Q: The target is a Ni/Fe hydrogenase from the Bacteroidota/Chlorobiota group, possibly a single domain: MKNLNHKTTRIFGIGNSARQDDGLGWAFLDEIQRKGIFKGELHYCYQLNIEDAELVADAEKVIFADAYASDLSEGYKIEECKTNGEISYTTHALSPEAILALCENVYGKKPEAYVLKIKGFEWELSEGLTESAKQNLSGALEKVSEFL

The starting minibinder is: VRKRRDELGESEEDFEKLIEFAIRMLSKKLERIKSKGGEISKKDIKNLATFVDIIIERIIKVLEAQ

Modelled complex:
Amino acid sequence: MKNLNHKTTRIFGIGNSARQDDGLGWAFLDEIQRKGIFKGELHYCYQLNIEDAELVADAEKVIFADAYASDLSEGYKIEECKTNGEISYTTHALSPEAILALCENVYGKKPEAYVLKIKGFEWELSEGLTESAKQNLSGALEKVSEFL
Amino acid sequence: VRKRRDELGESEEDFEKLIEFAIRMLSKKLERIKSKGGEISKKDIKNLATFVDIIIERIIKVLEAQ
Repeated sequence: MKNLNHKTTRIFGIGNSARQDDGLGWAFLDEIQRKGIFKGELHYCYQLNIEDAELVADAEKVIFADAYASDLSEGYKIEECKTNGEISYTTHALSPEAILALCENVYGKKPEAYVLKIKGFEWELSEGLTESAKQNLSGALEKVSEFL
Repeated sequence: VRKRRDELGESEEDFEKLIEFAIRMLSKKLERIKSKGGEISKKDIKNLATFVDIIIERIIKVLEAQ
């Protein structure tokens, strides 16, 4: 993963801060903004929509940060997001991979993209991350900071 | 930086802007199919149908929020 601190880097934080650890994607963006060294754009969303494909296509680099319910050995994972170029959906949910497929199929663009998963634990209608989710968020922040 | 409240639930989506976006995006998709040269494949048609379905679902979601 190359240096991610570019004006054409867009980070999408996905989730819902009203649902405990489902706020991890937004919390990640809050901390990046607090550090004040990131030069790109921060986009807070509940979910990815088809309109986001245009924003993603116009970027050189993209990070999709989201909470993850299943186990991760380090409590977070960042990995390259790829598509085979086909628009292959059986549902109407738009994943990061689906957004990249739209970018290729509609705009002819293949931005460098990553998915950052941060393990969460509780999802009730309440504000505030669990302590375990905060620890995972901190690890994710340290990892991404190596590339800023 | 996009603000949380501005994006996430203050109320209804601007339906007219969404329709204009949908038309623009569909036009770009059709241009890319045409620009490939040769005949339109079964795979191209399937991809177009999936793309239209995604647009329709987004429009319905916005209408239901109004």

A: Nothing here is measured; all structures and effects on binding are predictions.

Q: The binder's Arg32 hydrogen-bonds to the backbone of target Asn105 and rests on Val106, while its Leu8 and Glu57 make no steady contact. True or false: L8I, R32D and E57N weaken binding.

A: True, predicted binding falls. No reliable pose emerges, though a short, acidic aspartate presumably cannot replace arginine's backbone bond.

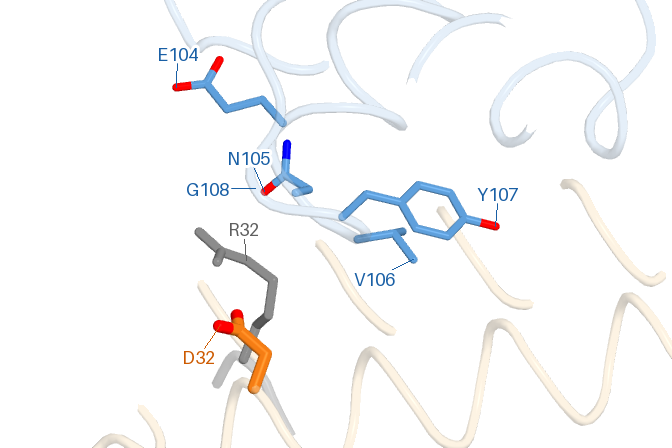
R32D beside target Asn105 and Val106, with the old side chain gray, the new orange and target residues blue. Only one of the repeated predictions is pictured each time, with dashes for its possible hydrogen bonds; some don't hold up in repeat predictions, and the text doesn't count them.

Q: What is expected of V1H, L8G and F21V? Val1 touches target Leu42, Leu8 is free, and Phe21, in the first helix, covers target Ile50, Glu51 and Glu54.

A: Probably unchanged binding, so the start remains the working design. His1 and Gly8 make no steady contact and Val21 keeps only target Glu51, suggesting the large ring is dispensable.

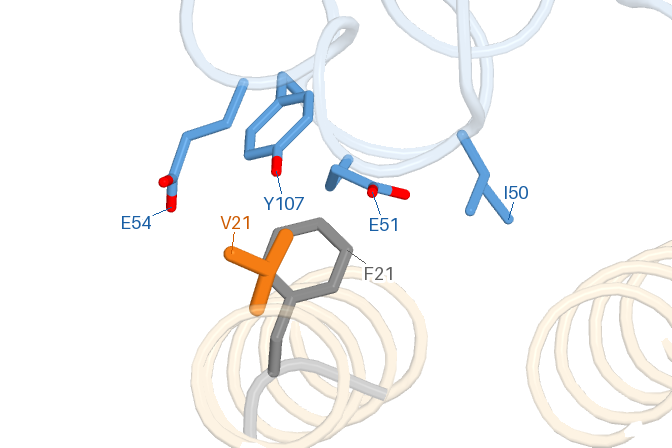
F21V near target Ile50, Glu51 and Glu54.

Q: In the second helix, Ile55 grazes target Ile50, and Arg58 lies along target Asn49 and Ile50, salt-bridging Glu51. Do I55F and R58F cost anything?

A: Yes, a large predicted loss, with no dependable pose. Phenylalanine cannot pair with a carboxylate, and the added rings may crowd the site.

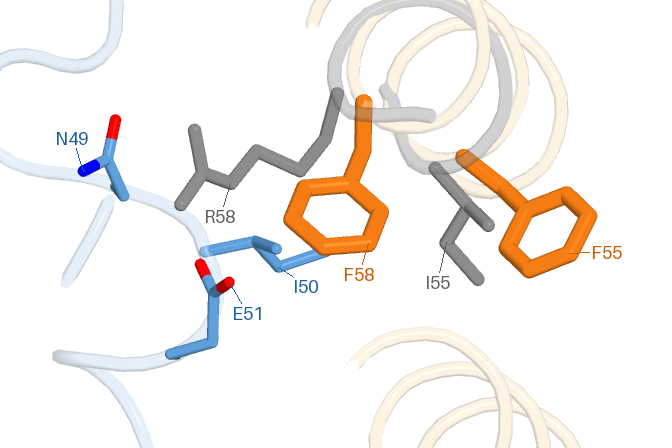
R58F and I55F overlaid on the earlier pose, by target Asn49, Ile50 and Glu51.

Q: Lys29 and Arg32 both hydrogen-bond to target Asn105. What happens with K29R and R32S?

A: Binding likely goes down. The pose is uncertain, but serine may be too short to cover target Val106 as arginine does.

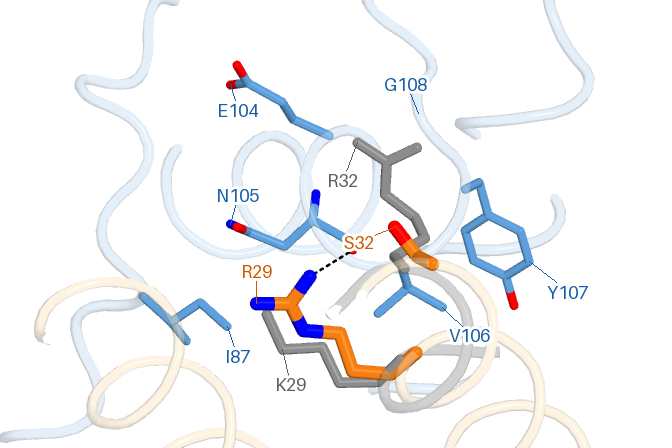
R32S and K29R near target Asn105 and Val106.

Q: Do F21V and K29F undermine the working design, giving up Phe21's packing around target Ile50 and Lys29's bond to target Asn105?

A: No, predicted binding improves greatly, and this becomes the working design. Val21 touches target Glu51, Phe29 settles against target Ile87, Asn105 and Val106, and Arg32 extends to target Tyr107 and Gly108. Burying a ring on that largely nonpolar patch plausibly helps, though neither substitution is tested alone.

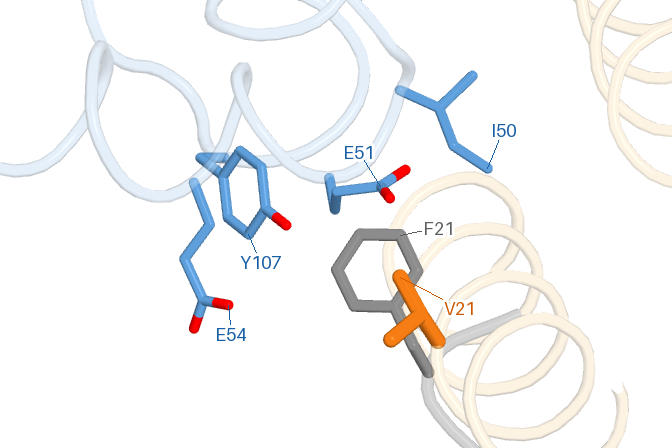
F21V facing target Ile50, Glu51 and Glu54.

Q: Met25 sits on target Ile50, Val106 and Tyr107, Phe29 occupies the neighboring patch, and Lys61 bonds to the backbone of target His92. Is binding lost with M25E, F29S and K61R?

A: Yes, it declines sharply in the prediction, leaving no credible pose. A charge and a small hydroxyl probably suit this greasy surface poorly.

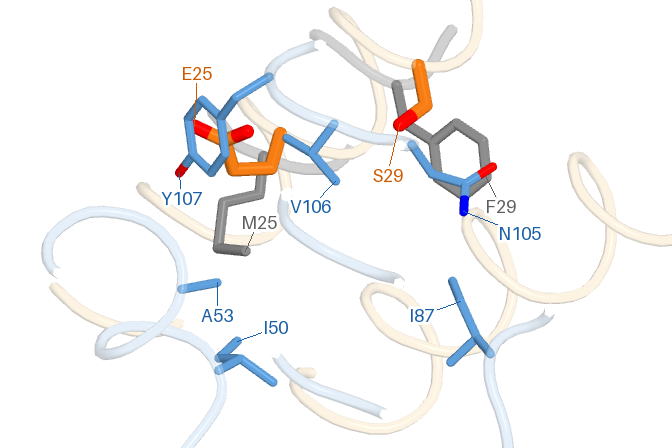
M25E and F29S overlaid on the earlier pose, near target Ile50, Ile87 and Val106.

Q: Lys3 touches target Tyr44, Arg32 spans target Asn105 to Gly108, and Arg58 engages target Asn49 and Glu51. True or false: K3Q, R32K and R58L weaken binding.

A: True, predicted binding is far weaker. Gln3 and Leu58 lose steady contact, and Lys32 touches target Asn105 without the backbone bond. Charge alone seems insufficient at position 32, although the lost salt bridge could also be responsible.

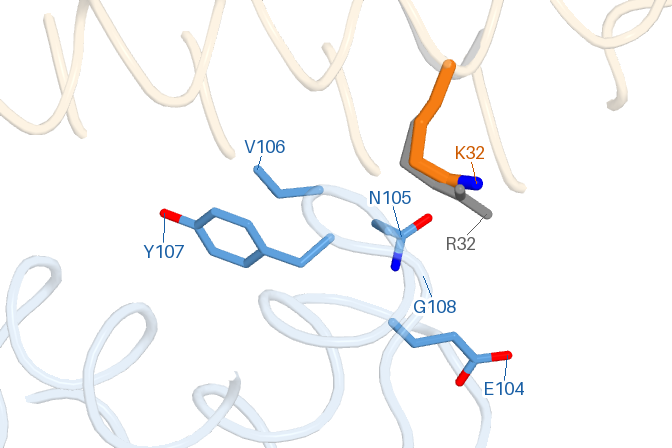
R32K alongside target Asn105 through Gly108.

Q: What should we expect from R32Q, K43E and E57L? Arg32 and Lys43 bond to the backbones of target Asn105 and Asn84, respectively, and Glu57 touches target Tyr89 and bonds to His92.

A: Probably diminished binding. Gln32 still touches target Asn105 and Val106, Glu43 skims target Asn84, and Leu57 keeps target Tyr89. The hydrogen bonds are gone, and packing apparently does not compensate.

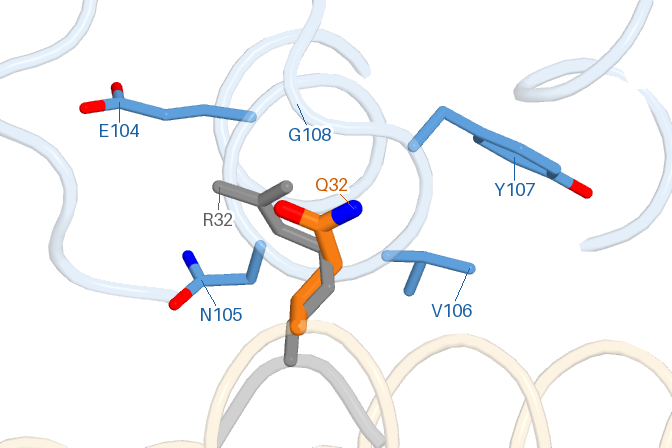
R32Q next to target Asn105 and Val106.

Q: Val1 touches target Leu42, Glu7 bonds to target Asn49, and Phe51 presses on target Ile50 and Leu102. Is there a cost to V1S, E7A and F51L?

A: Yes, modelled binding drops. Ser1 and Ala7 disengage, and Leu51 only brushes target Ile50, Leu102 and Val106, perhaps underfilling this hydrophobic site.

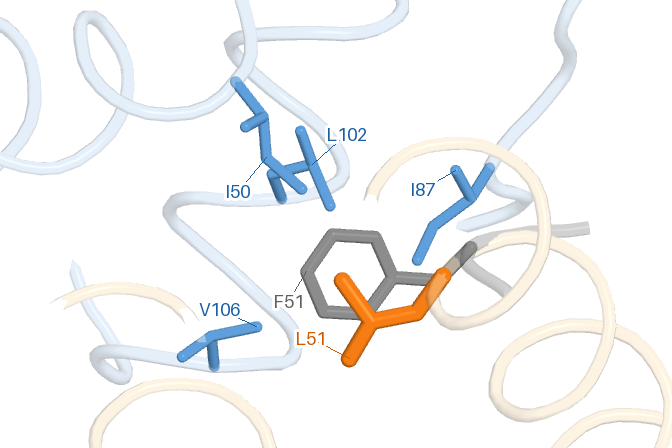
F51L among target Ile50, Leu102 and Val106.

Q: What happens with V21N, K46M and F51Q? Val21 meets target Glu51, Lys46 grazes target Glu86, and Phe51 covers target Ile50 and Leu102.

A: Binding likely goes down steeply, and no trustworthy pose remains. Placing glutamine's polar amide among nonpolar side chains is one plausible cause.

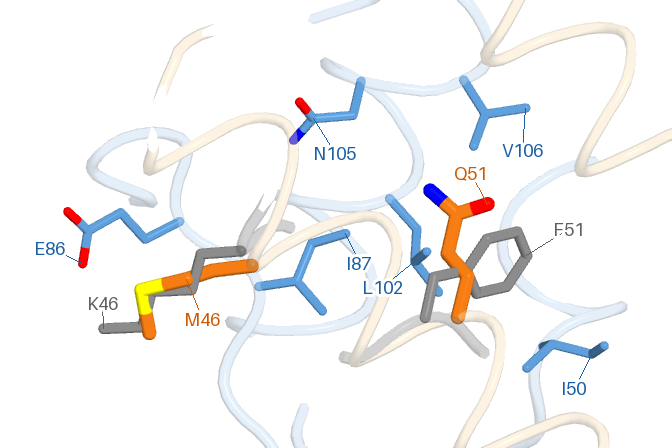
F51Q and K46M overlaid on the earlier pose, near target Ile50, Glu86 and Leu102.

Q: Val1 contacts target Leu42, Asp44 skims target Asn105, and Arg58 pairs with target Glu51. Do V1Y, D44Q and R58E undermine the working design?

A: Yes, predicted binding weakens. Tyr1 and Gln44 find no steady partner. Glu58 bonds to the backbone of target Ile50 but sits near Glu51, probably turning attraction into repulsion.

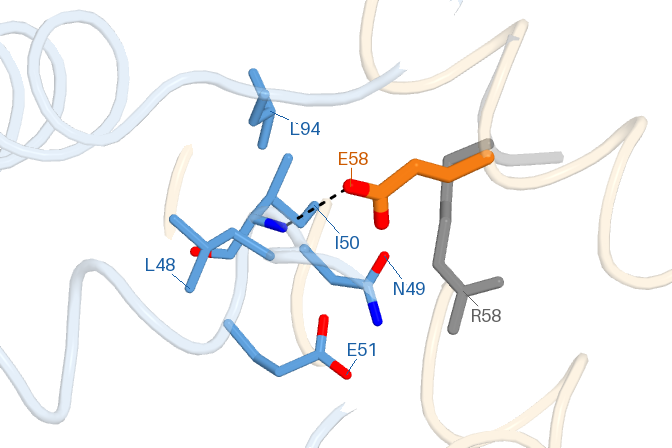
R58E by target Asn49, Ile50 and Glu51.

Q: Phe29 covers target Ile87, Asn105 and Val106, and Arg32 stretches from target Asn105 to Gly108. Is binding lost with F29L and R32S?

A: Yes, the computed decline is large. Leu29 touches only target Asn105, and Ser32 keeps the backbone bond but none of the packing. The bond alone seems inadequate; this patch appears to need broad coverage.

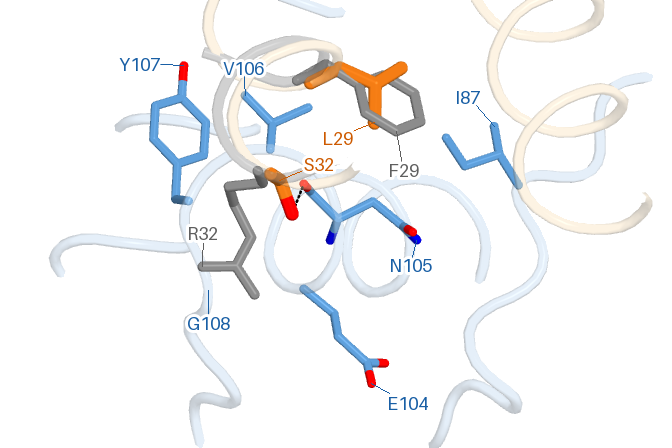
R32S and F29L opposite target Ile87, Asn105 and Val106.

Q: Arg32 bonds to target Asn105, Thr50 rests on target Ile87, and Glu57 meets target Tyr89 and His92. True or false: R32L, T50D and E57R weaken binding.

A: True, the prediction is much worse, with no settled pose. Leucine's side chain cannot hydrogen-bond, and aspartate would put charge against an isoleucine; either could contribute.

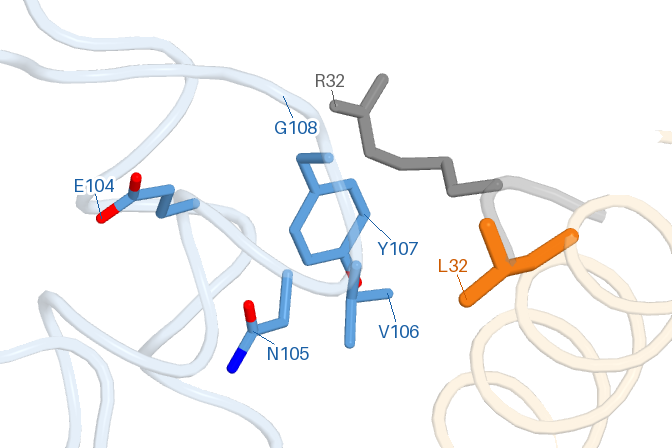
R32L near target Asn105, Val106 and Tyr107.

Q: What is the expected outcome of F51L and I54Q? Phe51 contacts target Ile50 and Leu102, and Ile54 contacts target Tyr89 and Leu94.

A: Probably weaker binding. Leu51 shifts to target Val106, while Gln54 trades its packing for a bond to the backbone of target Ser88. That seems poor compensation for the hydrophobic contact surrendered.

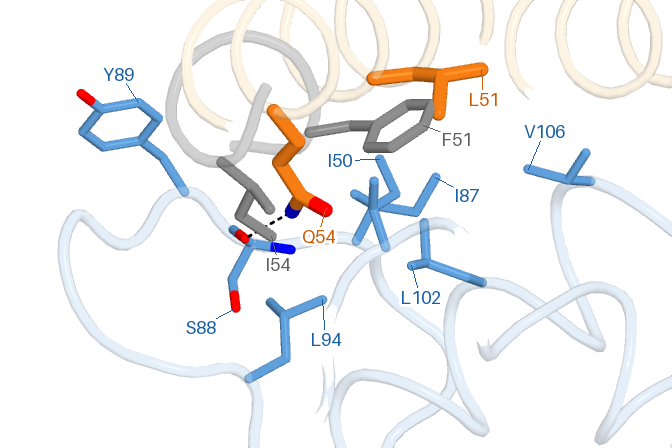
I54Q and F51L near target Ser88, Leu94 and Val106.

Q: Ala22 lightly touches target Ile50, and Arg24 salt-bridges target Glu54. Do A22Q and R24Y cost us anything?

A: Yes, predicted binding falls heavily. Gln22 rests against target Ile50, but Tyr24 only grazes target Glu54 and Tyr107. Losing the charge pair may matter, as may extra bulk at position 22.

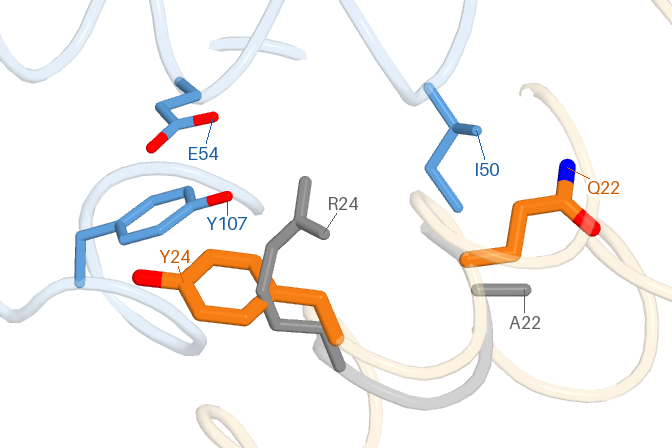
A22Q and R24Y facing target Ile50, Glu54 and Tyr107.

Q: What happens with R24K and D44R, where Arg24 pairs with target Glu54 and Asp44 brushes target Asn105?

A: Binding likely goes down. Neither new residue holds a steady contact. Lysine keeps the charge, so arginine's reach and forked tip may be what sustains the bridge.

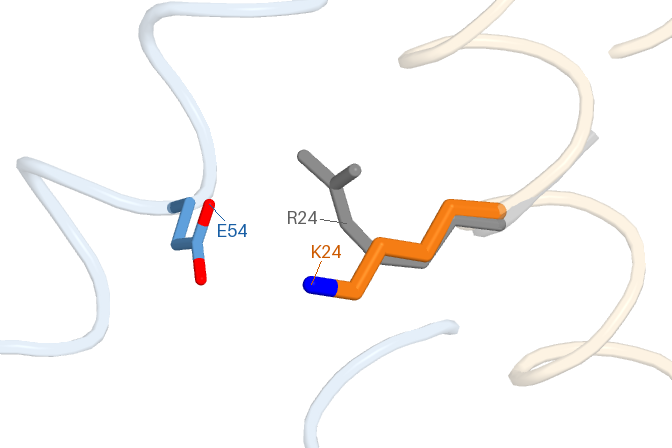
R24K with target Glu54.

Q: Ile54 lies on target Tyr89 and Leu94, and Glu57 touches target Tyr89 and bonds to His92. Do I54L and E57H undermine the working design?

A: No, the variant keeps pace in the prediction, but is not adopted. Leu54 contacts target Ile50 and Leu94, and His57 keeps target Tyr89. Nonpolar packing seems preserved, and the bond to target His92 looks dispensable.

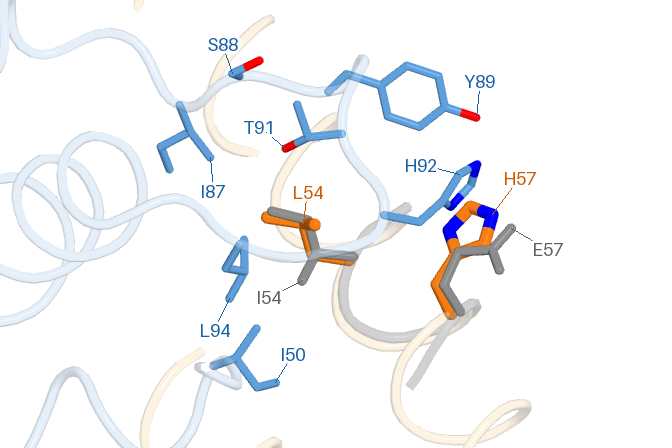
I54L and E57H around target Ile50, Tyr89 and Leu94.

Q: In the binder's strand, Lys3 touches target Tyr44, and Arg4 bonds backbone-to-backbone with that tyrosine and salt-bridges target Asp52. Asp53, in the second helix, has no steady partner. Is binding lost with K3I, R4Y and D53R?

A: No, predicted binding rises, making this the working design. Ile3 nestles against target Gln33, Leu42 and Tyr44. Tyr4 lies on target Glu41 and His43, pairing its backbone with Leu42 and Tyr44, while Arg53 barely reaches target Tyr89. Binder Arg2 and Asp6 add bonds to the target's backbone. Isoleucine and tyrosine both favor strands, which may extend the pairing, though no substitution is isolated.

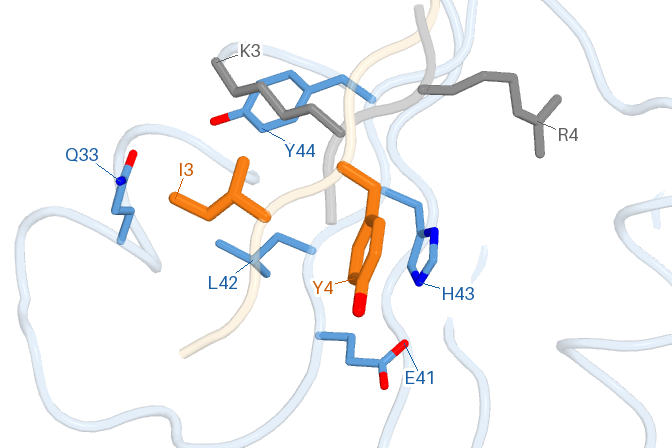
R4Y and K3I along target Glu41 to Tyr44, with the old binder overlaid on the new pose.

Q: Glu7 now just skims target Tyr46, and Ile54 rests on target Tyr89 and Leu94. True or false: E7A and I54L weaken binding.

A: False, predicted binding is about the same, and the working design stays. Both new residues keep their predecessors' contacts, consistent with position 54 accepting either branched hydrophobic side chain.

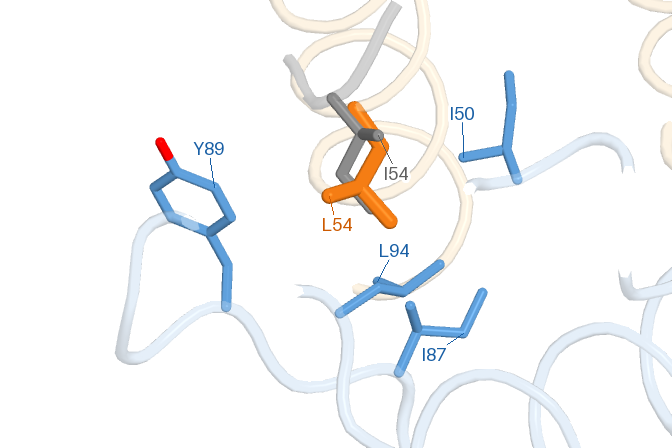
I54L beside target Tyr89 and Leu94.

Q: Which design comes out best?

A: The one carrying K3I, R4Y, F21V, K29F and D53R, predicted to bind far better than the start: VRIYRDELGESEEDFEKLIEVAIRMLSKFLERIKSKGGEISKKDIKNLATFVRIIIERIIKVLEAQ

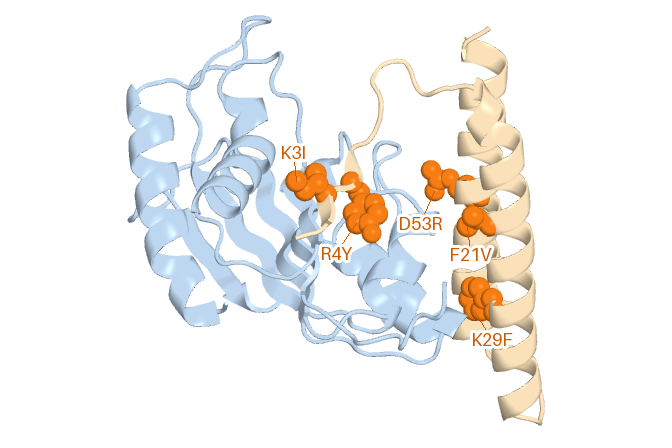
The final complex, with the target pale blue, the binder pale orange and side chains differing from the start as orange spheres.

Q: What does this target want from a binder?

A: The predictions favor a hydrophobic center: binder Met25, Phe29 and Phe51 over target Ile50, Ile87, Leu102 and Val106, with isoleucine or leucine at binder position 54 against target Leu94. Valine suffices at position 21.

Around that center, they favor arginines: binder Arg24 and Arg58 pairing with target Glu54 and Glu51, and binder Arg32 both bonding to the backbone of target Asn105 and covering the residues after it. They also favor strand-forming residues at binder positions 3 and 4, running along target Leu42 to Tyr44.

Most substitutions come in groups, so individual roles remain inferences. Still, the predictions argue against shrinking Phe29 or Phe51, putting polar groups into the center, facing target Glu51 with an acid, or replacing those arginines, even with lysine at positions 24 and 32.